Substitutions in a nanobody against a fibronectin type-III domain

The target was a fibronectin type-III domain-containing protein from the Bacteroidota/Chlorobiota group.

Target sequence: MKSMPVTNVSVTRGDENGEINITWDSLRHAELYVIQYGTGSRGDQKEDVSWKVADIINESNYTIKGLKKSKTYLFRVAAVTAKKQGPWSKTVKKSIDNN

Starting nanobody, numbered sequentially rather than by an antibody scheme: QVQLQESGGGLVQAGGSLRLSCAASGGTFSSNFLAWFRQAPGKAREFAAGISLNYGRTDYEDSVKGRFTISRDNAKNTMYLQMNSLKPEDTAVYYCAAVGYDSALVDDPTAFKRYWGKGTQVTVSS

This is the structural model for those sequences.
Amino acid sequence: MKSMPVTNVSVTRGDENGEINITWDSLRHAELYVIQYGTGSRGDQKEDVSWKVADIINESNYTIKGLKKSKTYLFRVAAVTAKKQGPWSKTVKKSIDNN
Amino acid sequence: QVQLQESGGGLVQAGGSLRLSCAASGGTFSSNFLAWFRQAPGKAREFAAGISLNYGRTDYEDSVKGRFTISRDNAKNTMYLQMNSLKPEDTAVYYCAAVGYDSALVDDPTAFKRYWGKGTQVTVSS
């Protein structure tokens, strides 16, 4: 069976400043998910993104904290089985509000 | 090269308890998702318990929730699995796993690293 990308990645504003909630549809055979975020050179160019790992977890939701105000971040998720990481999801963009 | 060594397995009566330990050498656990997987005879290896990189979030497979407790001691570079109220169906080889990400290579697919211990046998008799 080919590994499938995670779908329906959704990023919304979290409860506190600098937080975002990220959710996605679970995959039947995924045991873990790796969540990455980053910025492009001046915003959202995905080939220049310096990706950082937010976490590795076994559920289909996560809250990323400590993001800087007035910055645009890119997010992606990959499913992980016991043996390998699957393909990255589509990249999702979210700008962090100035409140 | 991170190397993982499990200990604490053995034979125990149903209803009993065991505490598994996983010590790391050749690297540290502090930047890793840590997990215990188990493999019963004739079955695929399955996730049992995990503890995340951030905030100490713990996650458990449904059949062990409430009976197993995962913890980590970053100063001792060690992870633990406290197993209470053991049942015969918990009989398996238990594998320590560390899943890390090389922060210097965050945009490289090979930055995702997975390390396994050799496993420790847990046998629960009725």

All structures and outcomes described here were computed predictions, plausible but untested by experiment.

Trial 1. D107L in CDR3 left predicted affinity about the same as in the starting nanobody, which served as the reference, meaning the best design so far. D107 had only grazed target W51 and R76, so it probably had little to lose. The leucine variant could not be placed reliably on the target and was not kept.

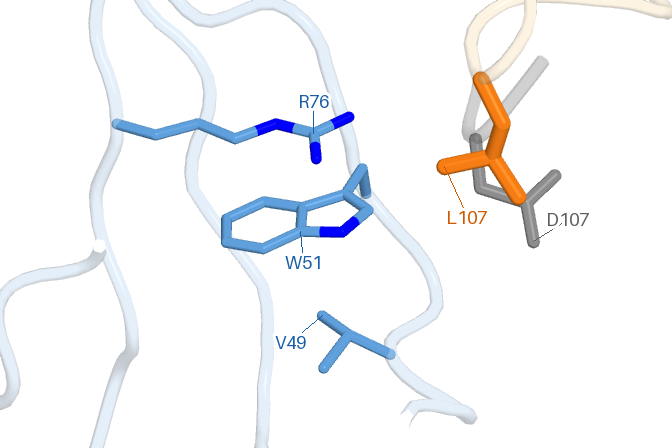
D107L near target V49, W51 and R76, with the old side chain gray, the new one orange and target residues blue. The close-ups each come from a single predicted structure, whose polar contacts are dashed; some don't hold up in repeat predictions, and the text doesn't count them.

Trial 2. With R57M in CDR2 and Y101Q in CDR3, computed binding went down. R57 had rested against target I57 and formed a salt bridge with target E59, while Y101 had hydrogen-bonded to target Q36 and leaned on target V53. Losing either the charge or the ring could have mattered, but the variant's pose was uncertain.

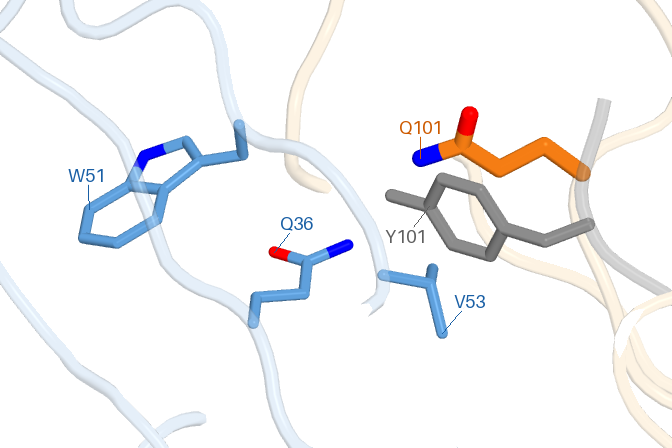
Y101Q beside target Q36, W51 and V53.

Trial 3. The combination of S52E and Y55G in CDR2 with D107N ranked lower. All three original residues had made only glancing contact, and no dependable pose emerged to explain the decline. Possibly the glutamate was repelled by nearby target D55, or the glycine loosened the loop.

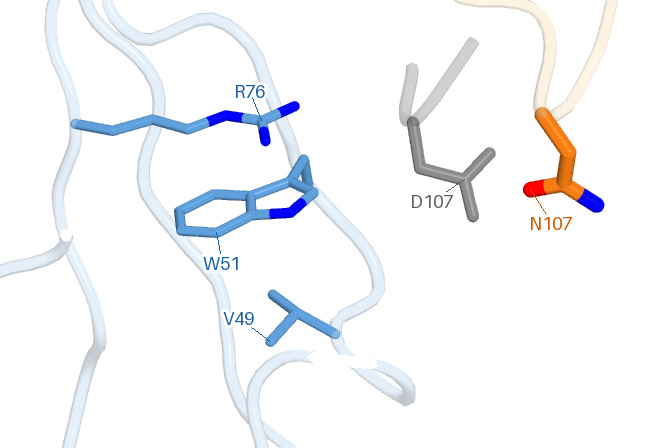
D107N near target V49, W51 and R76, with the variant laid onto the reference pose.

Trial 4. Three CDR2 substitutions, S52R, N54L and D59E, were predicted to weaken binding. N54 had hydrogen-bonded to the backbone of target A54, which a leucine side chain cannot do. D59E preserved a negative charge near target E59, and S52R added bulk near target D55 and I56. Without a trustworthy pose, these remained only possible causes.

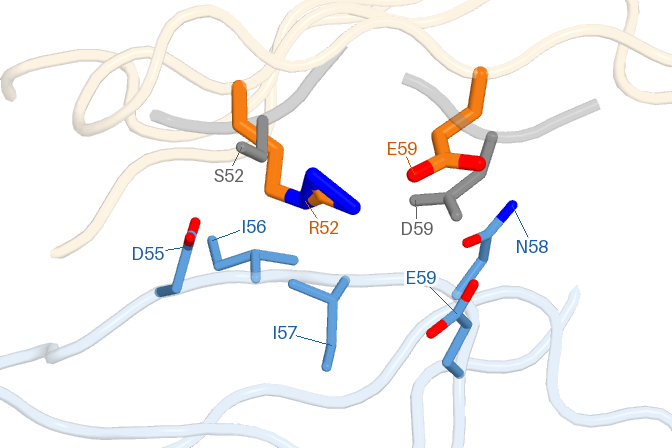
D59E and S52R alongside target D55, I56, I57, N58 and E59.

Trial 5. F33Y in CDR1, D59Y in CDR2 and V106T in CDR3 greatly increased predicted affinity, and this design became the reference. Where binder D59 had faced the like charge of target E59, Y59 lay along target I57, N58 and E59 and hydrogen-bonded to the backbone of that asparagine. Y33 retained the packing against target L32 and I56, and T106 kept a backbone hydrogen bond to target Q36 but lost the packing against target W51. Binder L53 also settled onto target D55 and I56. Exchanging repulsion for a broad neutral ring was a plausible explanation, although no substitution was tested alone.

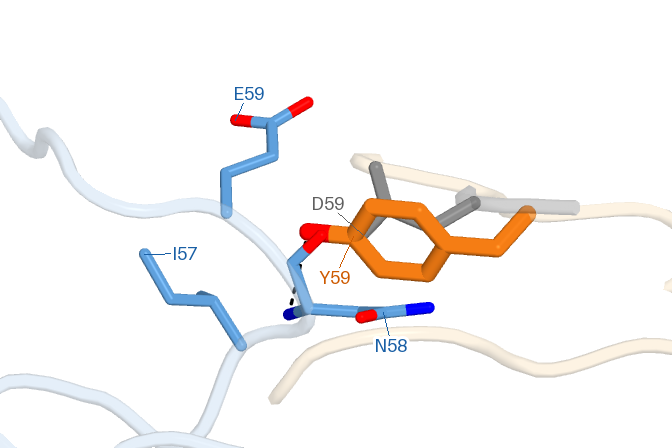
D59Y with target I57, N58 and E59.

Trial 6. Computed binding went down sharply with Y33Q and the CDR2 substitution L53F. Q33 still reached target L32 and I56, and F53 spread across target V53 through I56, but binder Y59 lost its hydrogen bond to the target N58 backbone. The wider contact may have been a poor trade for that bond and the ring at position 33.

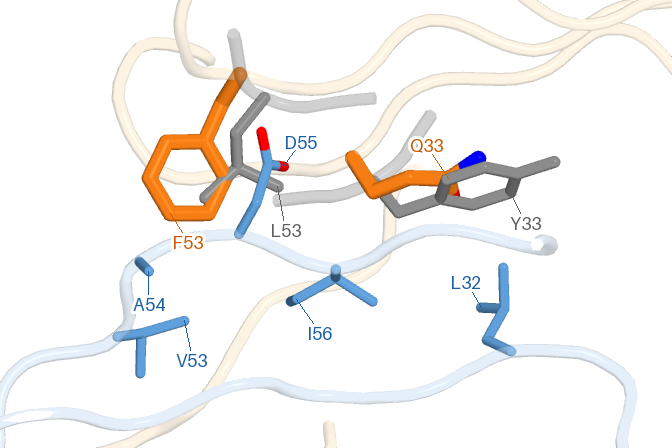
L53F and Y33Q among target L32, V53, A54, D55 and I56.

Trial 7. Y33H, Y55D and Y59P together decreased predicted affinity. H33 kept the tyrosine's packing partners. At binder position 55, a ring lying on target Y62 and K65 gave way to an aspartate that lost the lysine contact and sat near the like charge of target D55, despite a backbone hydrogen bond to it. P59 touched only target N58. Both repulsion and reduced packing could have contributed.

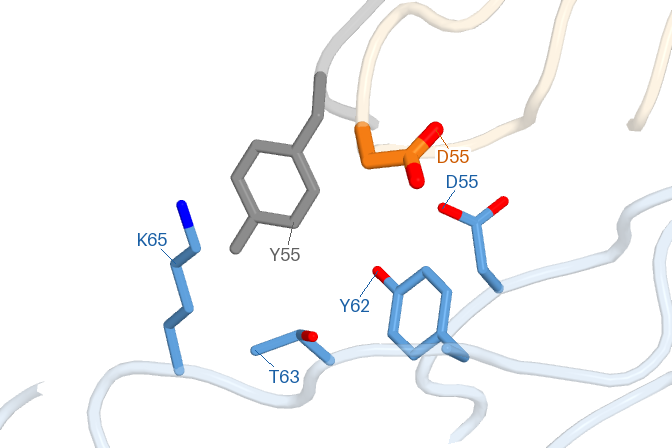
Binder Y55D near target D55, Y62, T63 and K65.

Trial 8. F112L alone, in CDR3, was predicted to strengthen binding and was carried forward. Leucine met target V34, V80 and Q85 just as phenylalanine had, and binder P109 gained contact with target Q85. The smaller, branched side chain may have fitted the two valines more comfortably and let the loop settle closer.

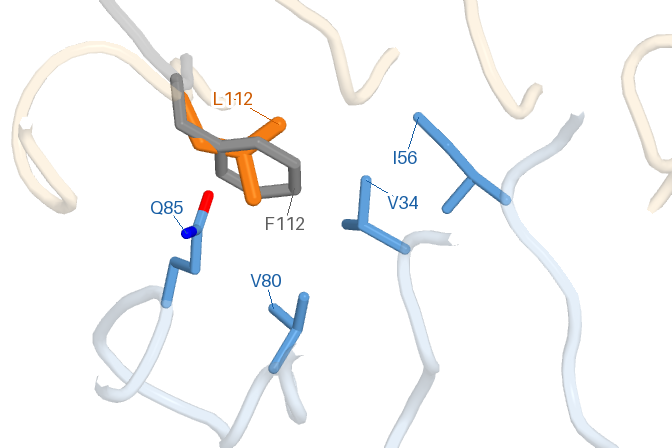
F112L with target V34, I56, V80 and Q85.

Trial 9. A variant carrying Y55H and the CDR3 substitutions V99L and Y101Q ranked far lower. In the reference, Y55 had lain on target Y62 and K65, V99 on target L32, and Y101 on target V34 and V53, with a hydrogen bond to target Q85. The new arrangement was unresolved. Y101Q had also featured in trial 2, which cast suspicion on it without isolating it.

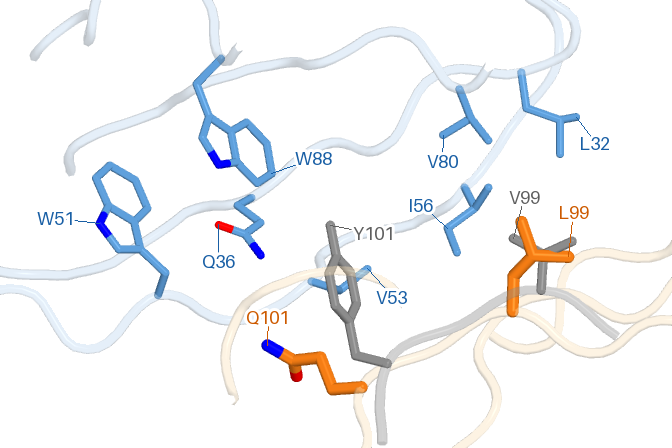
Y101Q and V99L among target residues including L32, Q36, W51 and V53.

Trial 10. Pairing V99L with its CDR3 neighbor G100W decreased predicted affinity steeply. L99 still met target L32, but the tryptophan found no stable partner where glycine had skimmed target I56. Binder L53 lost its contact with target I56, Y59 its hydrogen bond to target N58, and P109 its contact with target Q85. Such scattered losses suggested that the added bulk disturbed how the loops sat.

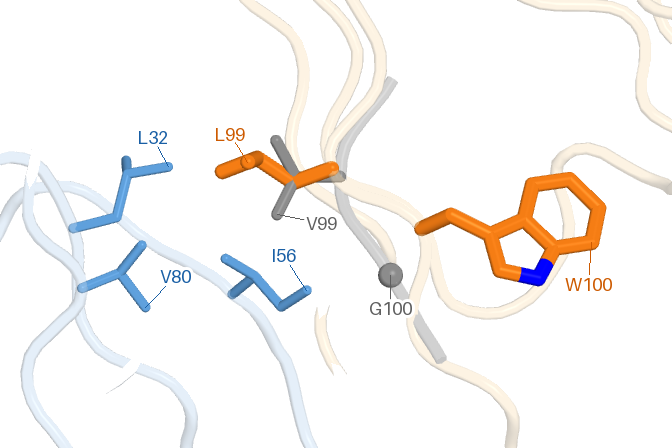
V99L and G100W near target L32, I56 and V80.

Trial 11. R57P and the CDR3 substitution P109I were predicted to weaken binding. I109 added target W88 to the existing contact with target Q85, but P57 gave up the salt bridge to target E59 and the packing against target Y62. Binder N54 and Y55 lost contacts too, as might happen if proline distorted CDR2.

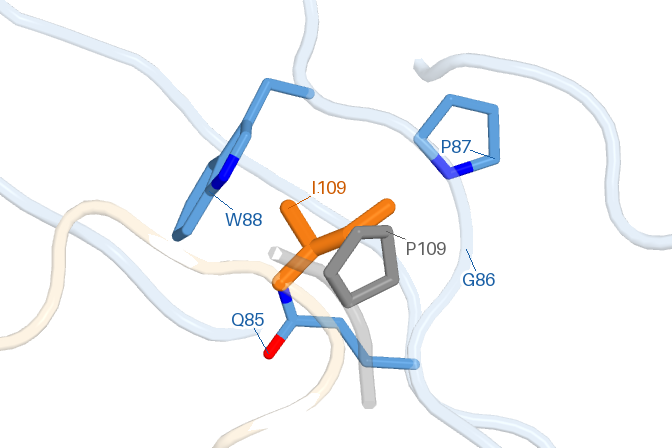
P109I beside target Q85, G86, P87 and W88.

Trial 12. Computed binding held roughly steady with D107G, and the reference stayed as it was. D107 by then formed a salt bridge with target R76, whereas glycine scarcely reached it, and binder P109 also lost contact with target Q85. This particular salt bridge apparently contributed little, perhaps because pairing the charges barely repaid the cost of removing their water.

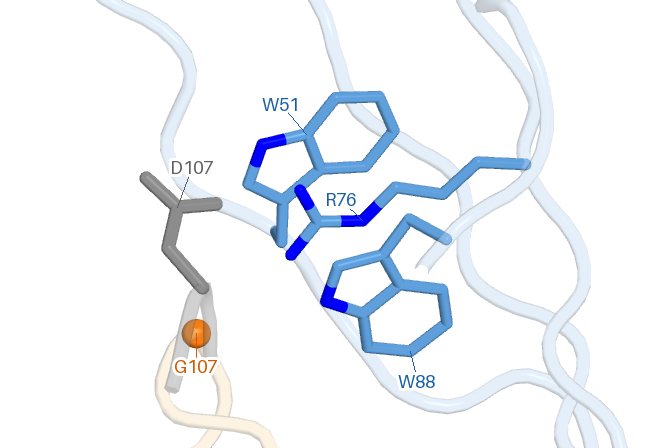
D107G with target W51, R76 and W88.

Trial 13. Y33S on its own caused a large decrease in predicted affinity. Serine still touched target I56 and gained a hydrogen bond to its backbone, but no longer reached target L32. New contacts elsewhere, including a hydrogen bond from binder S52 to target D55, did not compensate. The likeliest reading was that this hydrophobic patch needed a large ring over it.

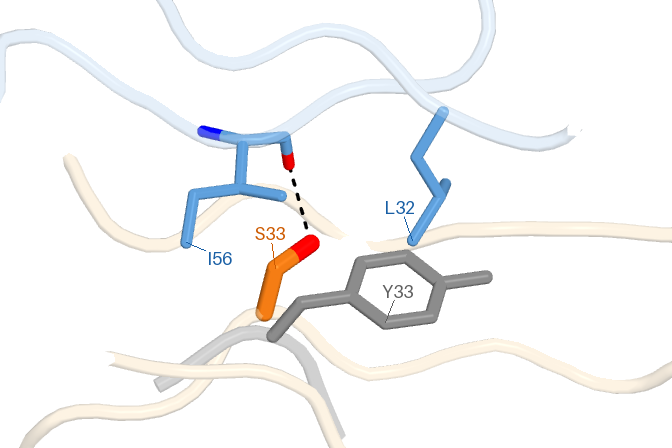
Y33S against target L32 and I56.

Trial 14. With S52A and N54V, the design ranked lower. A52 picked up contact with target I57 and V54 rested on target D55, but the hydrogen bonds from N54 to target A54 and D55 disappeared. Binder L53 also lost its backbone hydrogen bond and its packing. Nonpolar contact seemed a poor replacement for the bonds aligning CDR2 with this target strand.

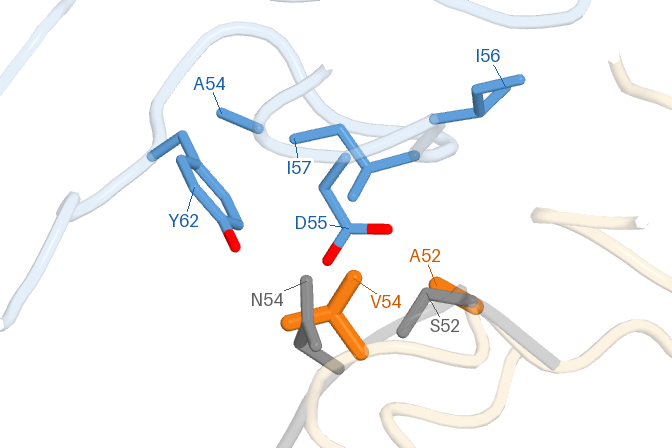
N54V and S52A beside target A54, D55, I56, I57 and Y62.

Trial 15. Y59K with Y101M sent computed binding far down. K59 kept only the packing against target N58 and formed no salt bridge with target E59, despite its opposite charge. M101 merely brushed target V34, V53 and Q85, which the tyrosine had engaged. Either site, or both, may have depended on tyrosine's flat surface and capacity for hydrogen bonding.

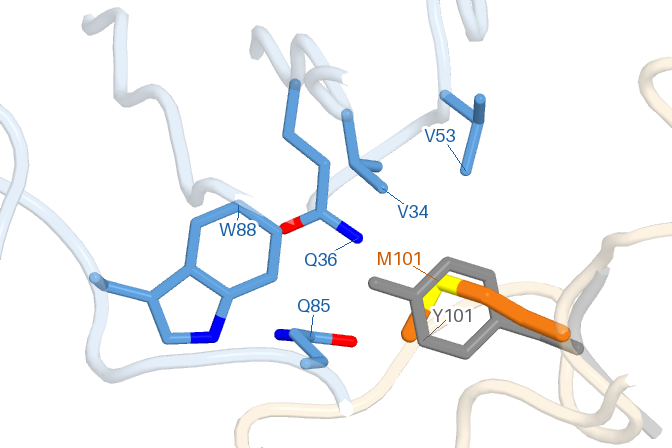
Y101M among target V34, Q36, V53, Q85 and W88.

Trial 16. S31L and Y33V in CDR1, together with R57A, were predicted to weaken binding severely. S31 had hardly touched target I56, but the other two substitutions removed the ring over target L32 and I56 and the charge paired with target E59. No reliable pose was obtained, though the result agreed with the cost of shrinking Y33 in trial 13.

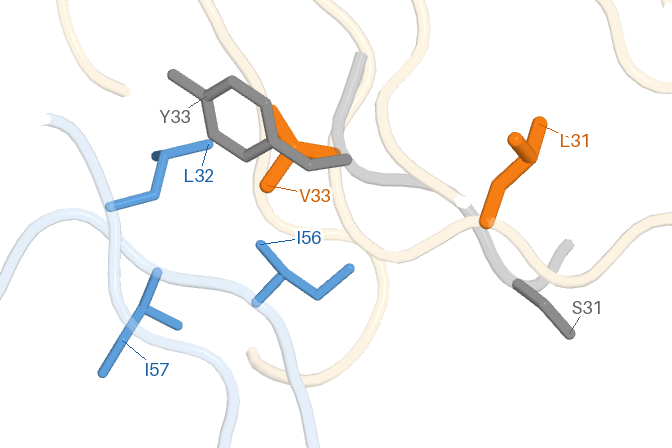
Y33V and S31L near target L32, I56 and I57, with the variant superimposed on the reference pose.

Trial 17. Predicted affinity decreased greatly with N54D, Y55F and R57P. Neither D54 nor F55 held a lasting contact, and P57 only skirted target D55, so the hydrogen bonds, packing and salt bridge of these positions all vanished. An added acid near target D55 and a rigid proline could each have displaced CDR2, leaving the role of the Y55 hydroxyl unclear.

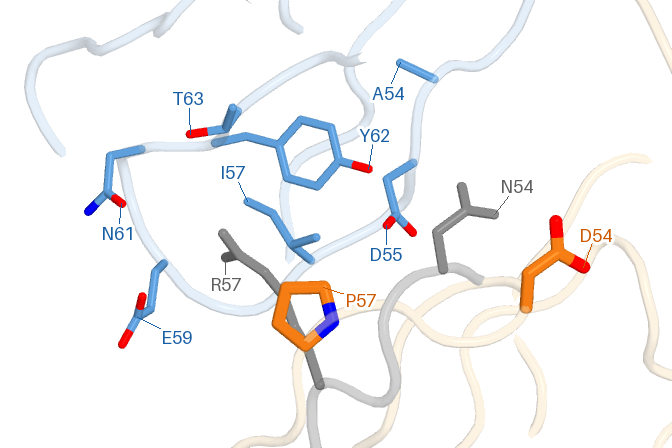
R57P and N54D near target residues including A54, D55, E59 and Y62.

Trial 18. The CDR3 trio G100P, D107R and P109V ranked much lower. G100 had lightly touched target I56, D107 had paired with target R76, and P109 had rested on target Q85. The variant's placement was too uncertain to show a cause. Since removing the D107 charge had been tolerated, repulsion between arginines or a loop reshaped by the proline changes seemed more likely than the lost salt bridge.

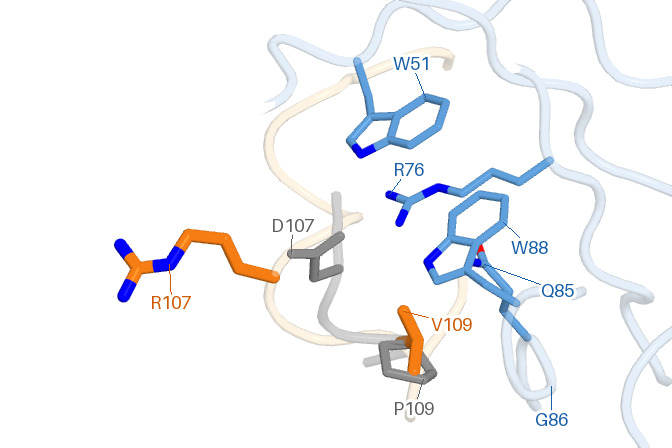
P109V and D107R with target W51, R76, Q85, G86 and W88.

Trial 19. Computed binding went up with P109H and R114Y in CDR3, and both were kept. R114 had formed a salt bridge with target E31 and a hydrogen bond to the target A82 backbone, whereas Y114 lay against target V80 and K83. H109 made no persistent contact. Binder Y33 gained packing and a hydrogen bond with target N58, and binder framework residue F37 met target K83. The new ring may have suited the valine and the lysine's hydrocarbon stem, although an indirect effect of H109 could not be excluded.

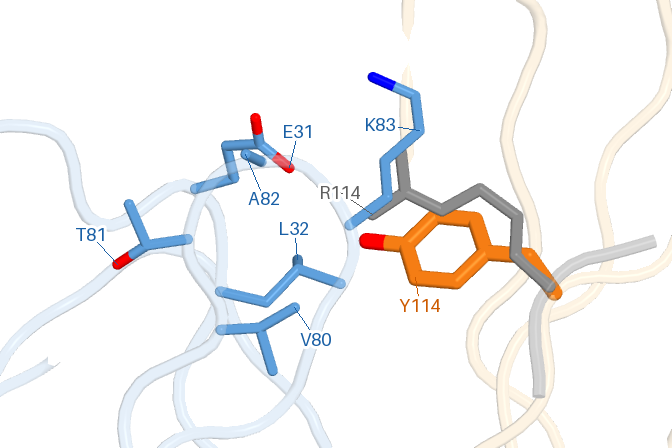
R114Y among target E31, L32, V80, T81, A82 and K83.

The design from trial 19 was the best overall. It carried F33Y, D59Y, V106T, P109H, F112L and R114Y, ranked far higher than the start, and had a confidently modelled interface.

Final nanobody: QVQLQESGGGLVQAGGSLRLSCAASGGTFSSNYLAWFRQAPGKAREFAAGISLNYGRTYYEDSVKGRFTISRDNAKNTMYLQMNSLKPEDTAVYYCAAVGYDSALTDDHTALKYYWGKGTQVTVSS

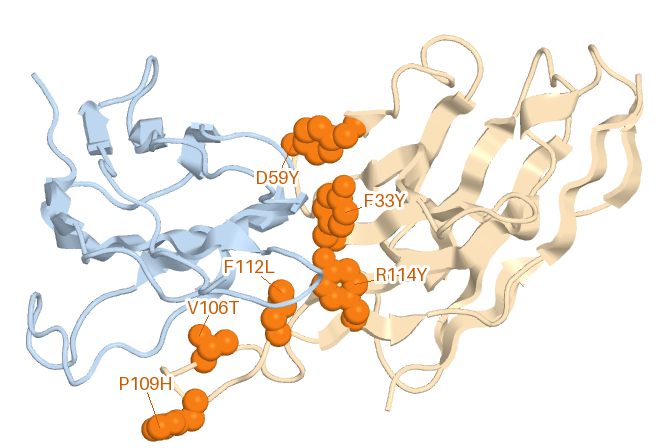
The final complex, with the target pale blue, the binder pale orange and side chains that differ from the start as orange spheres.

The predictions favored a binder that covered target L32 and I56 with a large aromatic residue at position 33 and held target A54 through E59 with CDR2. That loop did best with L53 for packing, N54 for hydrogen bonds, Y55 against target Y62 and K65, a positive R57 opposite target E59, and tyrosine in place of an acid at binder position 59. In CDR3, they favored Y101 over target V34 and V53, T106 hydrogen-bonded to target Q36, leucine at 112 against target V34 and V80, and Y114 beside target V80 and K83. Of these preferences, only those at 33 and 112 were supported by single substitutions.

The predictions argued against a small residue at binder position 33 and, less directly, against proline in CDR2, acids near target D55, bulk at 99 and 100, and loss of the rings at 59 and 101. Position 107 tolerated leucine or glycine. Extra contacts did not rescue the variants that gave up the aromatic cover at 33 or the hydrogen bonds of CDR2.